Fitting a minibinder to a DUF309 protein surface

A binder for this site on the DUF309 domain-containing protein from Shimazuella faces a mixed chemical problem. Aromatic and aliphatic side chains lie among acids, bases and amides on a mostly helical surface. Covering the nonpolar groups is generally favorable, but it can strip water from polar neighbors, which then need new partners.

The target sequence is: MYANQYITFLYTFNQLEDYYTCHDLLEDLWLEEGREPFYQGLLQVAVSCYHARQGNRPGAIKLMQSAIPKLTIYPDHWEGIRVDKVISDAKQYLDELVKFPNDVPSSIFIEIWDKSLIRLVEQIELP

The starting minibinder, 84 residues long, is: SSRAREEYQREARRKFERAMAENPELAEVVRRLEELARRNPGVAEEVEQTLDMARSGFGDDEGLFSVEETVDWLKGALARLRRQ

Structure prediction before any mutation:
Amino acid sequence: MYANQYITFLYTFNQLEDYYTCHDLLEDLWLEEGREPFYQGLLQVAVSCYHARQGNRPGAIKLMQSAIPKLTIYPDHWEGIRVDKVISDAKQYLDELVKFPNDVPSSIFIEIWDKSLIRLVEQIELP
Amino acid sequence: SSRAREEYQREARRKFERAMAENPELAEVVRRLEELARRNPGVAEEVEQTLDMARSGFGDDEGLFSVEETVDWLKGALARLRRQ
């Protein structure tokens, strides 16, 4: 069973791209889950995206560099998402930040593989 | 959960204050961001969010962000926002 903060985070990250709110959700989740590096890694991905969107390239690079090692210790399919894809997209995001200093990289989309989690995220009201 | 989060945030803020006392570079970038927010309302919300994330998550090896990470991205934020 997935925590409400996790479900809300996935919606907020993927659909709203509201990375500041993602920070709040993941901080709460990280504390509730015993400071598990998985949630700290996801939080650092989100805060990297926040700074990239705001034009803070050096901050975004540093944060993404910190996030990737925390995620690499988990299985490819973990907590309902494709962690391998998050890592791959994070590495590509980092490469784009370095190579194209005047552009914001393409948004990362977290792929959810678990059907029950897909359904829970879809139940969050859009209108 | 809100009790644990409040305790973490209070401890993180105390650690952040200590870090500013021990690292003049951190104290200076924070001061300049705060001054920028006072002088330019157009960036005040972004400065507040940036500093909130830095303070609430601070804890070096045991927190969400280290001193080095915090200084780096606060300097980046300051440099960008001054161009606004």

At the start, binder Arg5 in helix 1 forms salt bridges with target Asp24 and Glu27. Binder Met53 in helix 3 lies against target Tyr20, His23, Val47 and Tyr50, while the following loop and helix 4 add further contacts. Each design is made from, and compared with, the best so far, called the baseline. All structures and binding effects here are computed estimates that only experiments could confirm.

The first design, A4V, ranks about the same as the start. Neither alanine nor the bulkier valine makes a lasting target contact from this spot in helix 1, so the added nonpolar surface has no partner across the interface.

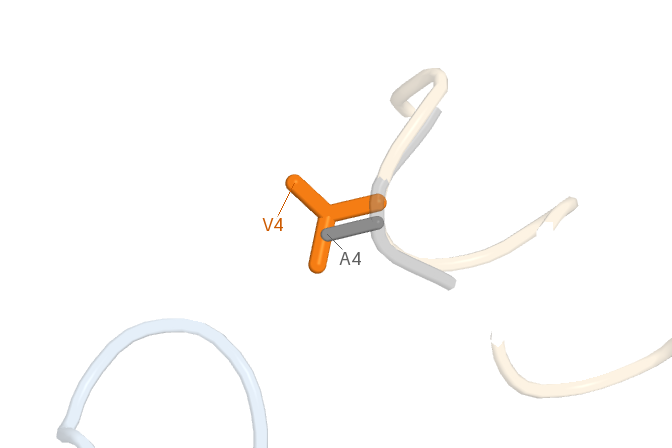
Close-up of A4V, with the old side chain gray and the new one orange; target residues, blue in these close-ups, are too distant to be drawn here. Here and below, any dashes link polar atoms that lie close in one sampled model; the discussion ignores those that don't recur across predictions.

E46H, in helix 3, leaves predicted affinity essentially unchanged. Histidine rests against target Gln54 and hydrogen bonds to it, just as glutamate does. An amide can accept either partner, so the negative charge appears unnecessary.

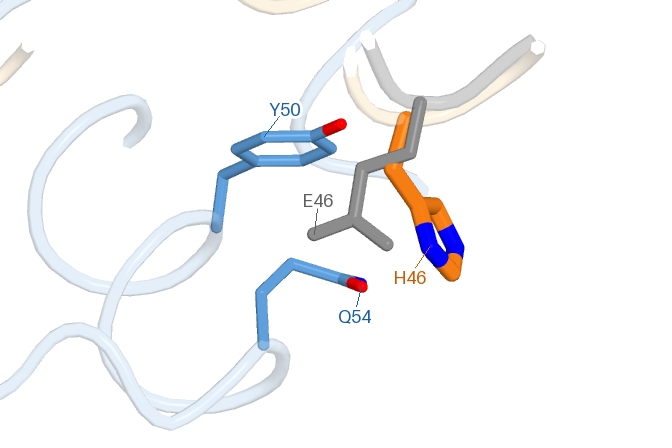
E46H is shown with target Tyr50 and Gln54.

With Q9T in helix 1, the ranking holds steady. Glutamine only grazes target Glu27, and the shorter threonine makes no stable contact, so there seems to be little to lose in this pose.

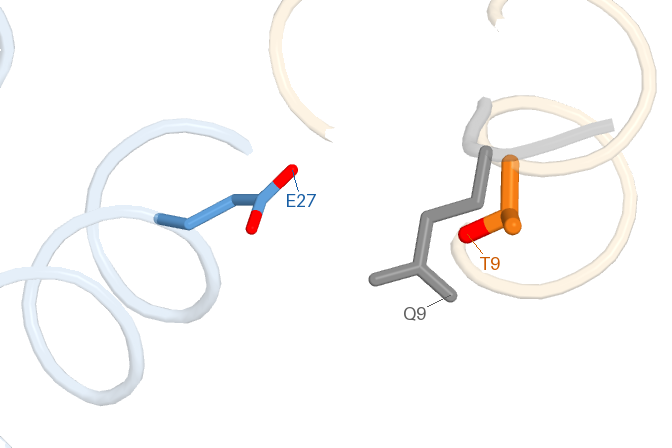
Q9T is shown beside target Glu27.

E46A also ranks level with the baseline. Alanine gives up the hydrogen bond to target Gln54 and merely brushes that residue and Tyr50. Together with the histidine design, this suggests that the bond is dispensable, perhaps because water can replace it.

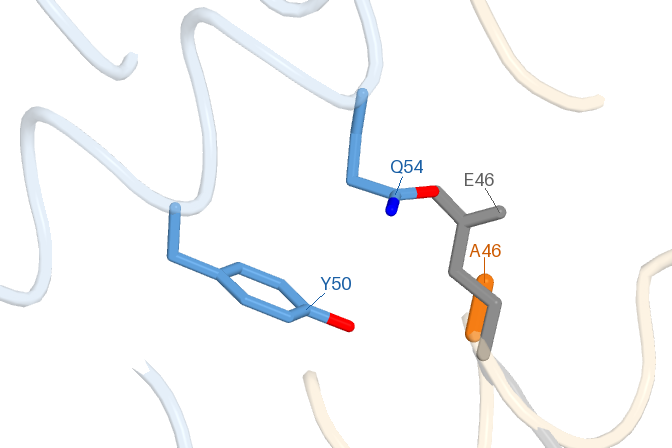
E46A is shown with target Tyr50 and Gln54.

Q49R+E69Y+R80Y is a poorer predicted binder. In helix 3, Arg49 stays against target Tyr20 but lacks glutamine's hydrogen bond to Tyr50. In helix 4, Tyr69 trades a hydrogen bond to target Ser66 for bonds to the backbone of Lys62 and Leu63, while Tyr80 loses arginine's bond to the backbone of target Gln54. The lost polar contacts may outweigh the new ones, but no single edit can be blamed.

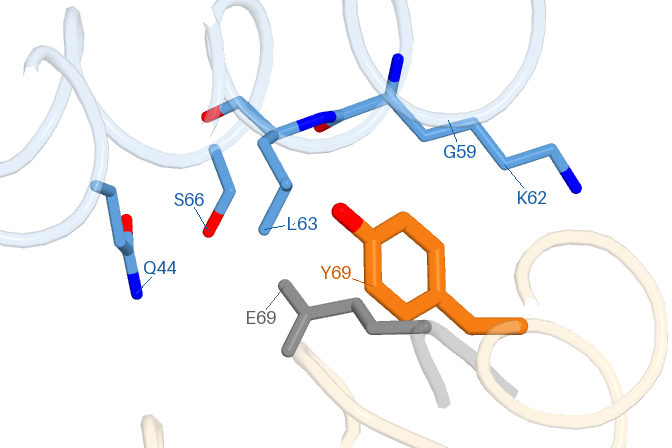
E69Y is shown among target Gln44, Gly59, Lys62, Leu63 and Ser66.

W73F, in helix 4, brings a predicted gain. Phenylalanine keeps tryptophan's packing against target His51 and Leu63 and its backbone hydrogen bond to Asn56, giving up only the contact with Gly59. Binder Gln49 and Asp72 gain packing against target Tyr50 and Lys62, respectively, so the smaller ring may let the helices settle more closely. This design becomes the baseline.

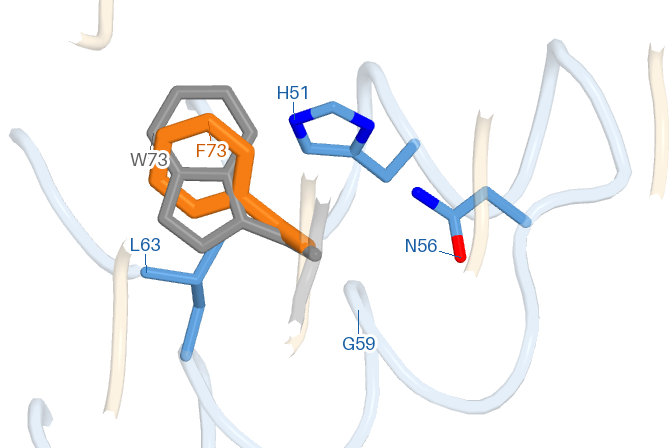
W73F is shown with target His51, Asn56, Gly59 and Leu63.

With M53T, predicted affinity falls sharply. Methionine reaches from helix 3 to target Tyr20, His23, Val47 and Tyr50, whereas the short, polar threonine holds none of them. Binder Gln49 also comes away from target Tyr20. Leaving this largely aromatic patch uncovered is the likely cost.

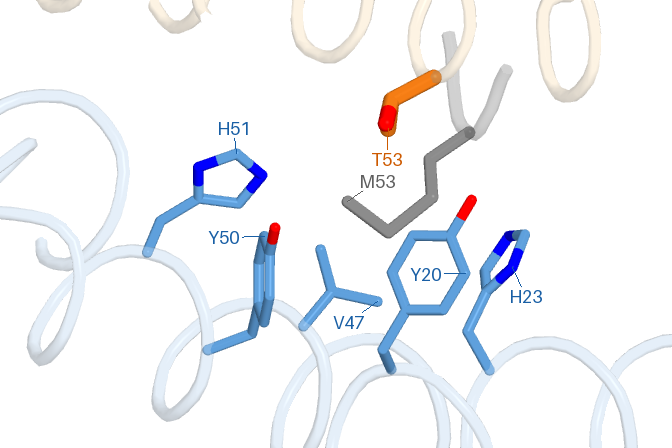
M53T is shown with target Tyr20, His23, Val47, Tyr50 and His51.

S56K, further along helix 3, makes no appreciable difference to the ranking. Serine lightly touches target His23 and Glu27, and lysine only skims Glu27. Despite their opposite charges, the two form no salt bridge.

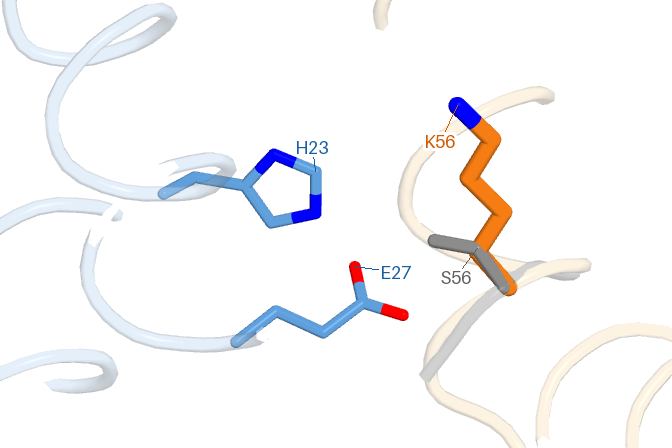
S56K is shown near target His23 and Glu27.

E6A+T50A+M53V is predicted to bind better. Binder position 6, in helix 1, has no lasting target contact before or after. Ala50 gains a backbone hydrogen bond to target Tyr50, and Val53 covers target Tyr20 and Tyr50 without methionine's reach to His23 and Val47. The binder shifts, and its loop residue Glu62 gains hydrogen bonds to target Gln44 and Ser66. Valine resembles threonine in shape but is wholly nonpolar, which may suit the rings, although this design cannot separate the edits. All three join the baseline.

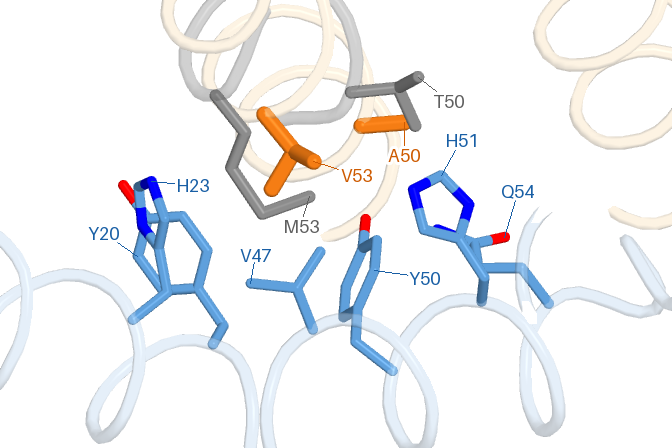
M53V and T50A are shown with target Tyr20, His23, Val47, Tyr50, His51 and Gln54.

R80S ranks worse. Arginine's hydrogen bond to target Gln54 gives way to a serine bond to that residue's backbone and a contact with Gly55. The pose moves, and binder Ala50 loses its bond to target Tyr50. A short side chain may be able to engage here only at the expense of contacts elsewhere.

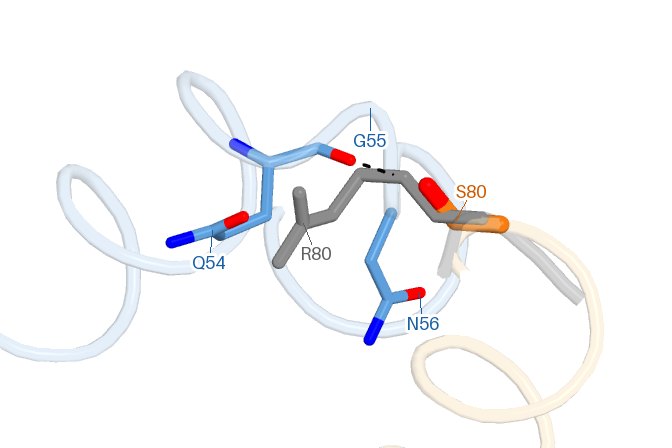
R80S is shown with target Gln54, Gly55 and Asn56, the old binder laid onto the new pose.

S56A produces a large predicted loss. Serine's faint contacts with target His23 and Glu27 dwindle to a brush with Glu27. Elsewhere, binder Ala50 and Glu62 lose hydrogen bonds to target Tyr50 and Gln44, respectively. The local contacts do not explain so large an effect.

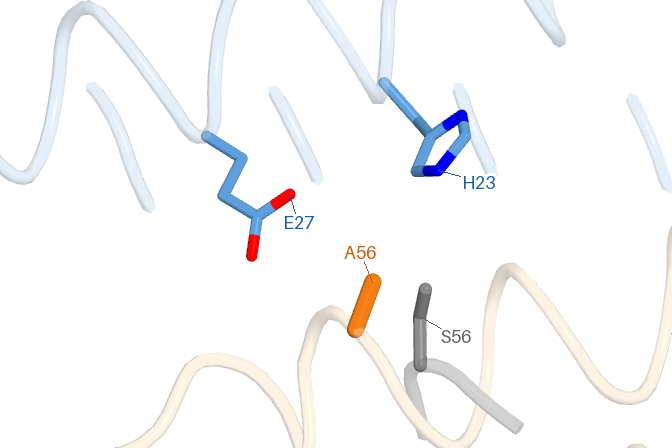
S56A is shown near target His23 and Glu27.

Q49E ranks far worse. Glutamate keeps glutamine's contact with target Tyr20 and even adds a hydrogen bond to Tyr50, but the pose shifts, and binder Ala50 and Val53 both lose their hold on that tyrosine. Placing a charge against the aromatic patch may cost more than the new bond returns.

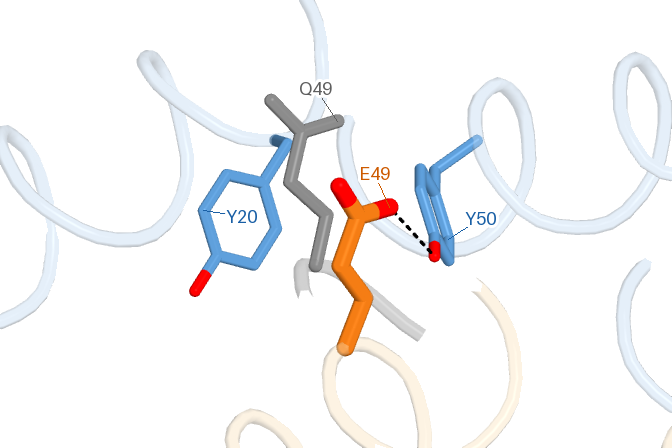
Q49E is shown with target Tyr20 and Tyr50.

With D52V in helix 3, predicted affinity rises. Valine still lies against target Tyr20, though it cannot make aspartate's hydrogen bond. In the starting design, that aspartate sits close to target Asp24, so the edit plausibly removes charge repulsion while offering the ring a nonpolar neighbor. Val52 is carried into the baseline.

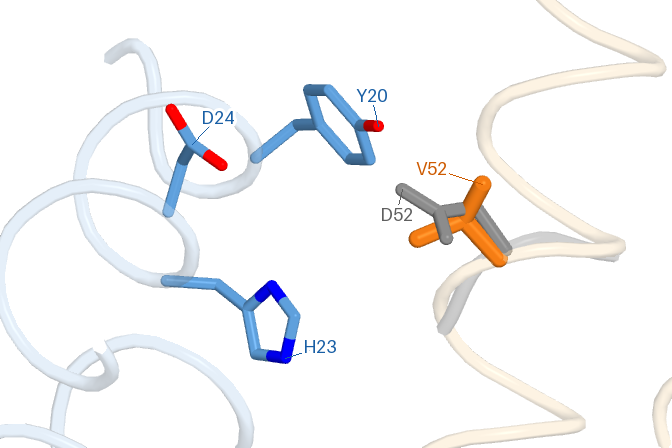
D52V is shown with target Tyr20, His23 and Asp24.

R5N+E46M+F65H is a far poorer predicted binder. The design cannot be placed reliably on the target, so only the old contacts offer clues. Binder Arg5 pairs with target Asp24 and Glu27, which neutral asparagine cannot do by charge, and the binder's loop residue Phe65 covers target Gly59 and Leu63, which may suit polar histidine less well. Binder Glu46 hardly meets target Gln54 and tolerates other edits, making it the least likely cause, but none is isolated.

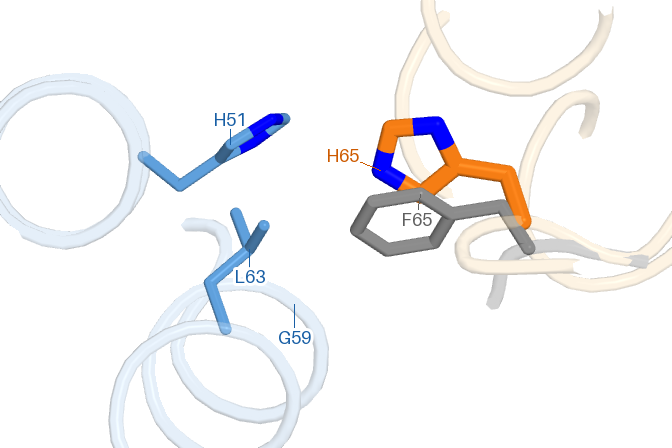
F65H is shown with target His51, Gly59 and Leu63, the variant laid onto the earlier design's pose.

S1M+E45R+S56V gives neither a predicted gain nor a loss. Met1 at the binder's terminus and Arg45 in helix 3 make no persistent target contact. In this baseline, Ser56 hydrogen bonds to target His23, while valine only grazes His23 and Glu27. That bond may be dispensable, or new contacts, such as one from binder Ser2 to target Asp28, may compensate. The baseline stays.

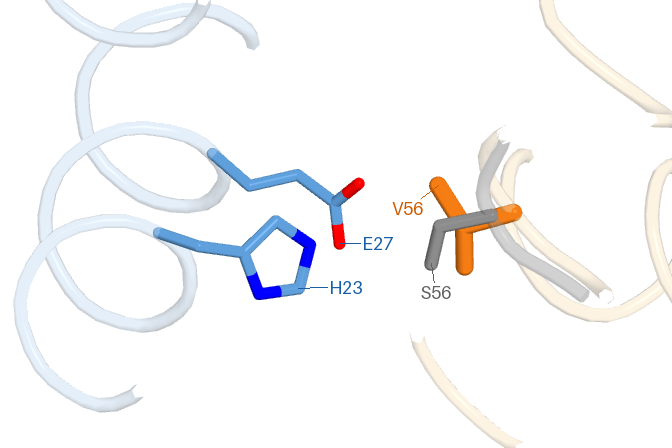
S56V is shown near target His23 and Glu27.

R80V is predicted to bind far worse. Valine touches target Gly55 and Asn56, but its side chain cannot replace arginine's hydrogen bonds to the side chain and backbone of Gln54. The binder shifts, and its Glu62 loses both target Gln44 and Ser66. As with serine, the result suggests that arginine's long polar reach helps hold the whole pose.

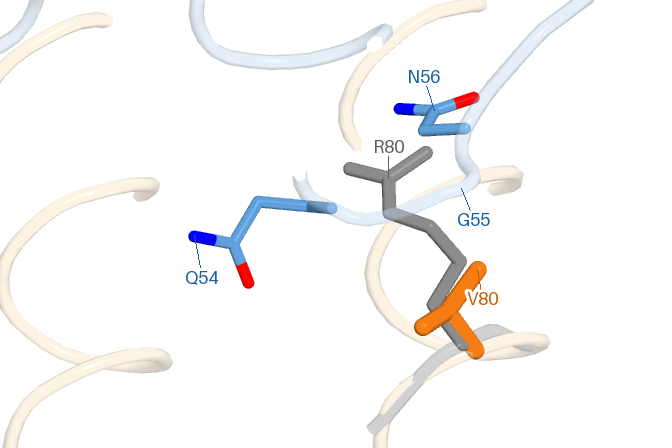
R80V is shown with target Gln54, Gly55 and Asn56, the old binder laid onto the new pose.

V53M, which restores the starting residue, causes a large predicted loss. Methionine regains target His23 and Val47 but lacks valine's contact with His51. As the pose moves, binder Val52 leaves target Tyr20 and binder Glu62 loses its bond to target Gln44. This single edit shows that valine is favored in the present setting, probably because the longer chain no longer fits the shifted interface.

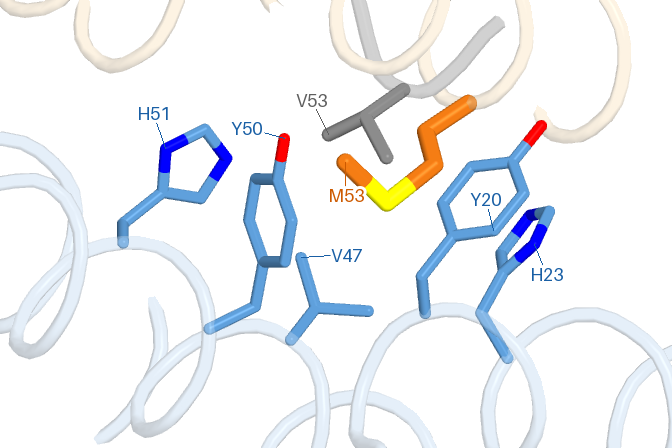
V53M is shown with target Tyr20, His23, Val47, Tyr50 and His51.

The best design overall carries E6A+T50A+D52V+M53V+W73F. It ranks far better than the start, and its interface is predicted with confidence.

Its sequence is: SSRARAEYQREARRKFERAMAENPELAEVVRRLEELARRNPGVAEEVEQALVVARSGFGDDEGLFSVEETVDFLKGALARLRRQ

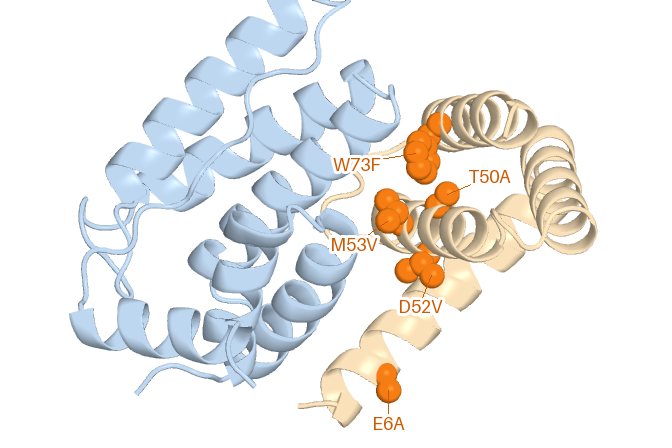
The whole final complex is shown with the target pale blue, the binder pale orange and the side chains that differ from the start as orange spheres.

Against this target, the predictions favor compact nonpolar side chains over the aromatic patch. Binder Val52 and Val53 together cover target Tyr20, Tyr50 and His51, with neutral Gln49 alongside. At binder position 73, phenylalanine is preferred to tryptophan and ends up against target Tyr50, His51, Gln54 and Asn56.

Around that center, the predictions favor long polar side chains, most clearly binder Arg80 reaching target Gln54. The modelled interface also pairs binder Arg5 with target Asp24 and Glu27, and binder Asp61, Glu62 and Glu69 with target Arg35, Lys70 and Lys62, respectively. Binder Tyr8 covers target Trp30 and Leu31, and binder Phe65 covers target Gly59 and Leu63, although none of these further positions is tested alone.

The predictions argue against acids at binder positions 49 and 52, threonine at 53 or a return to methionine once its neighbors have changed, alanine at 56, and short side chains at 80. Positions 4, 9 and 46 tolerate the edits tried without benefit. Above all, the predictions favor side chains that suit the whole pose, since an added local contact can come with larger losses elsewhere.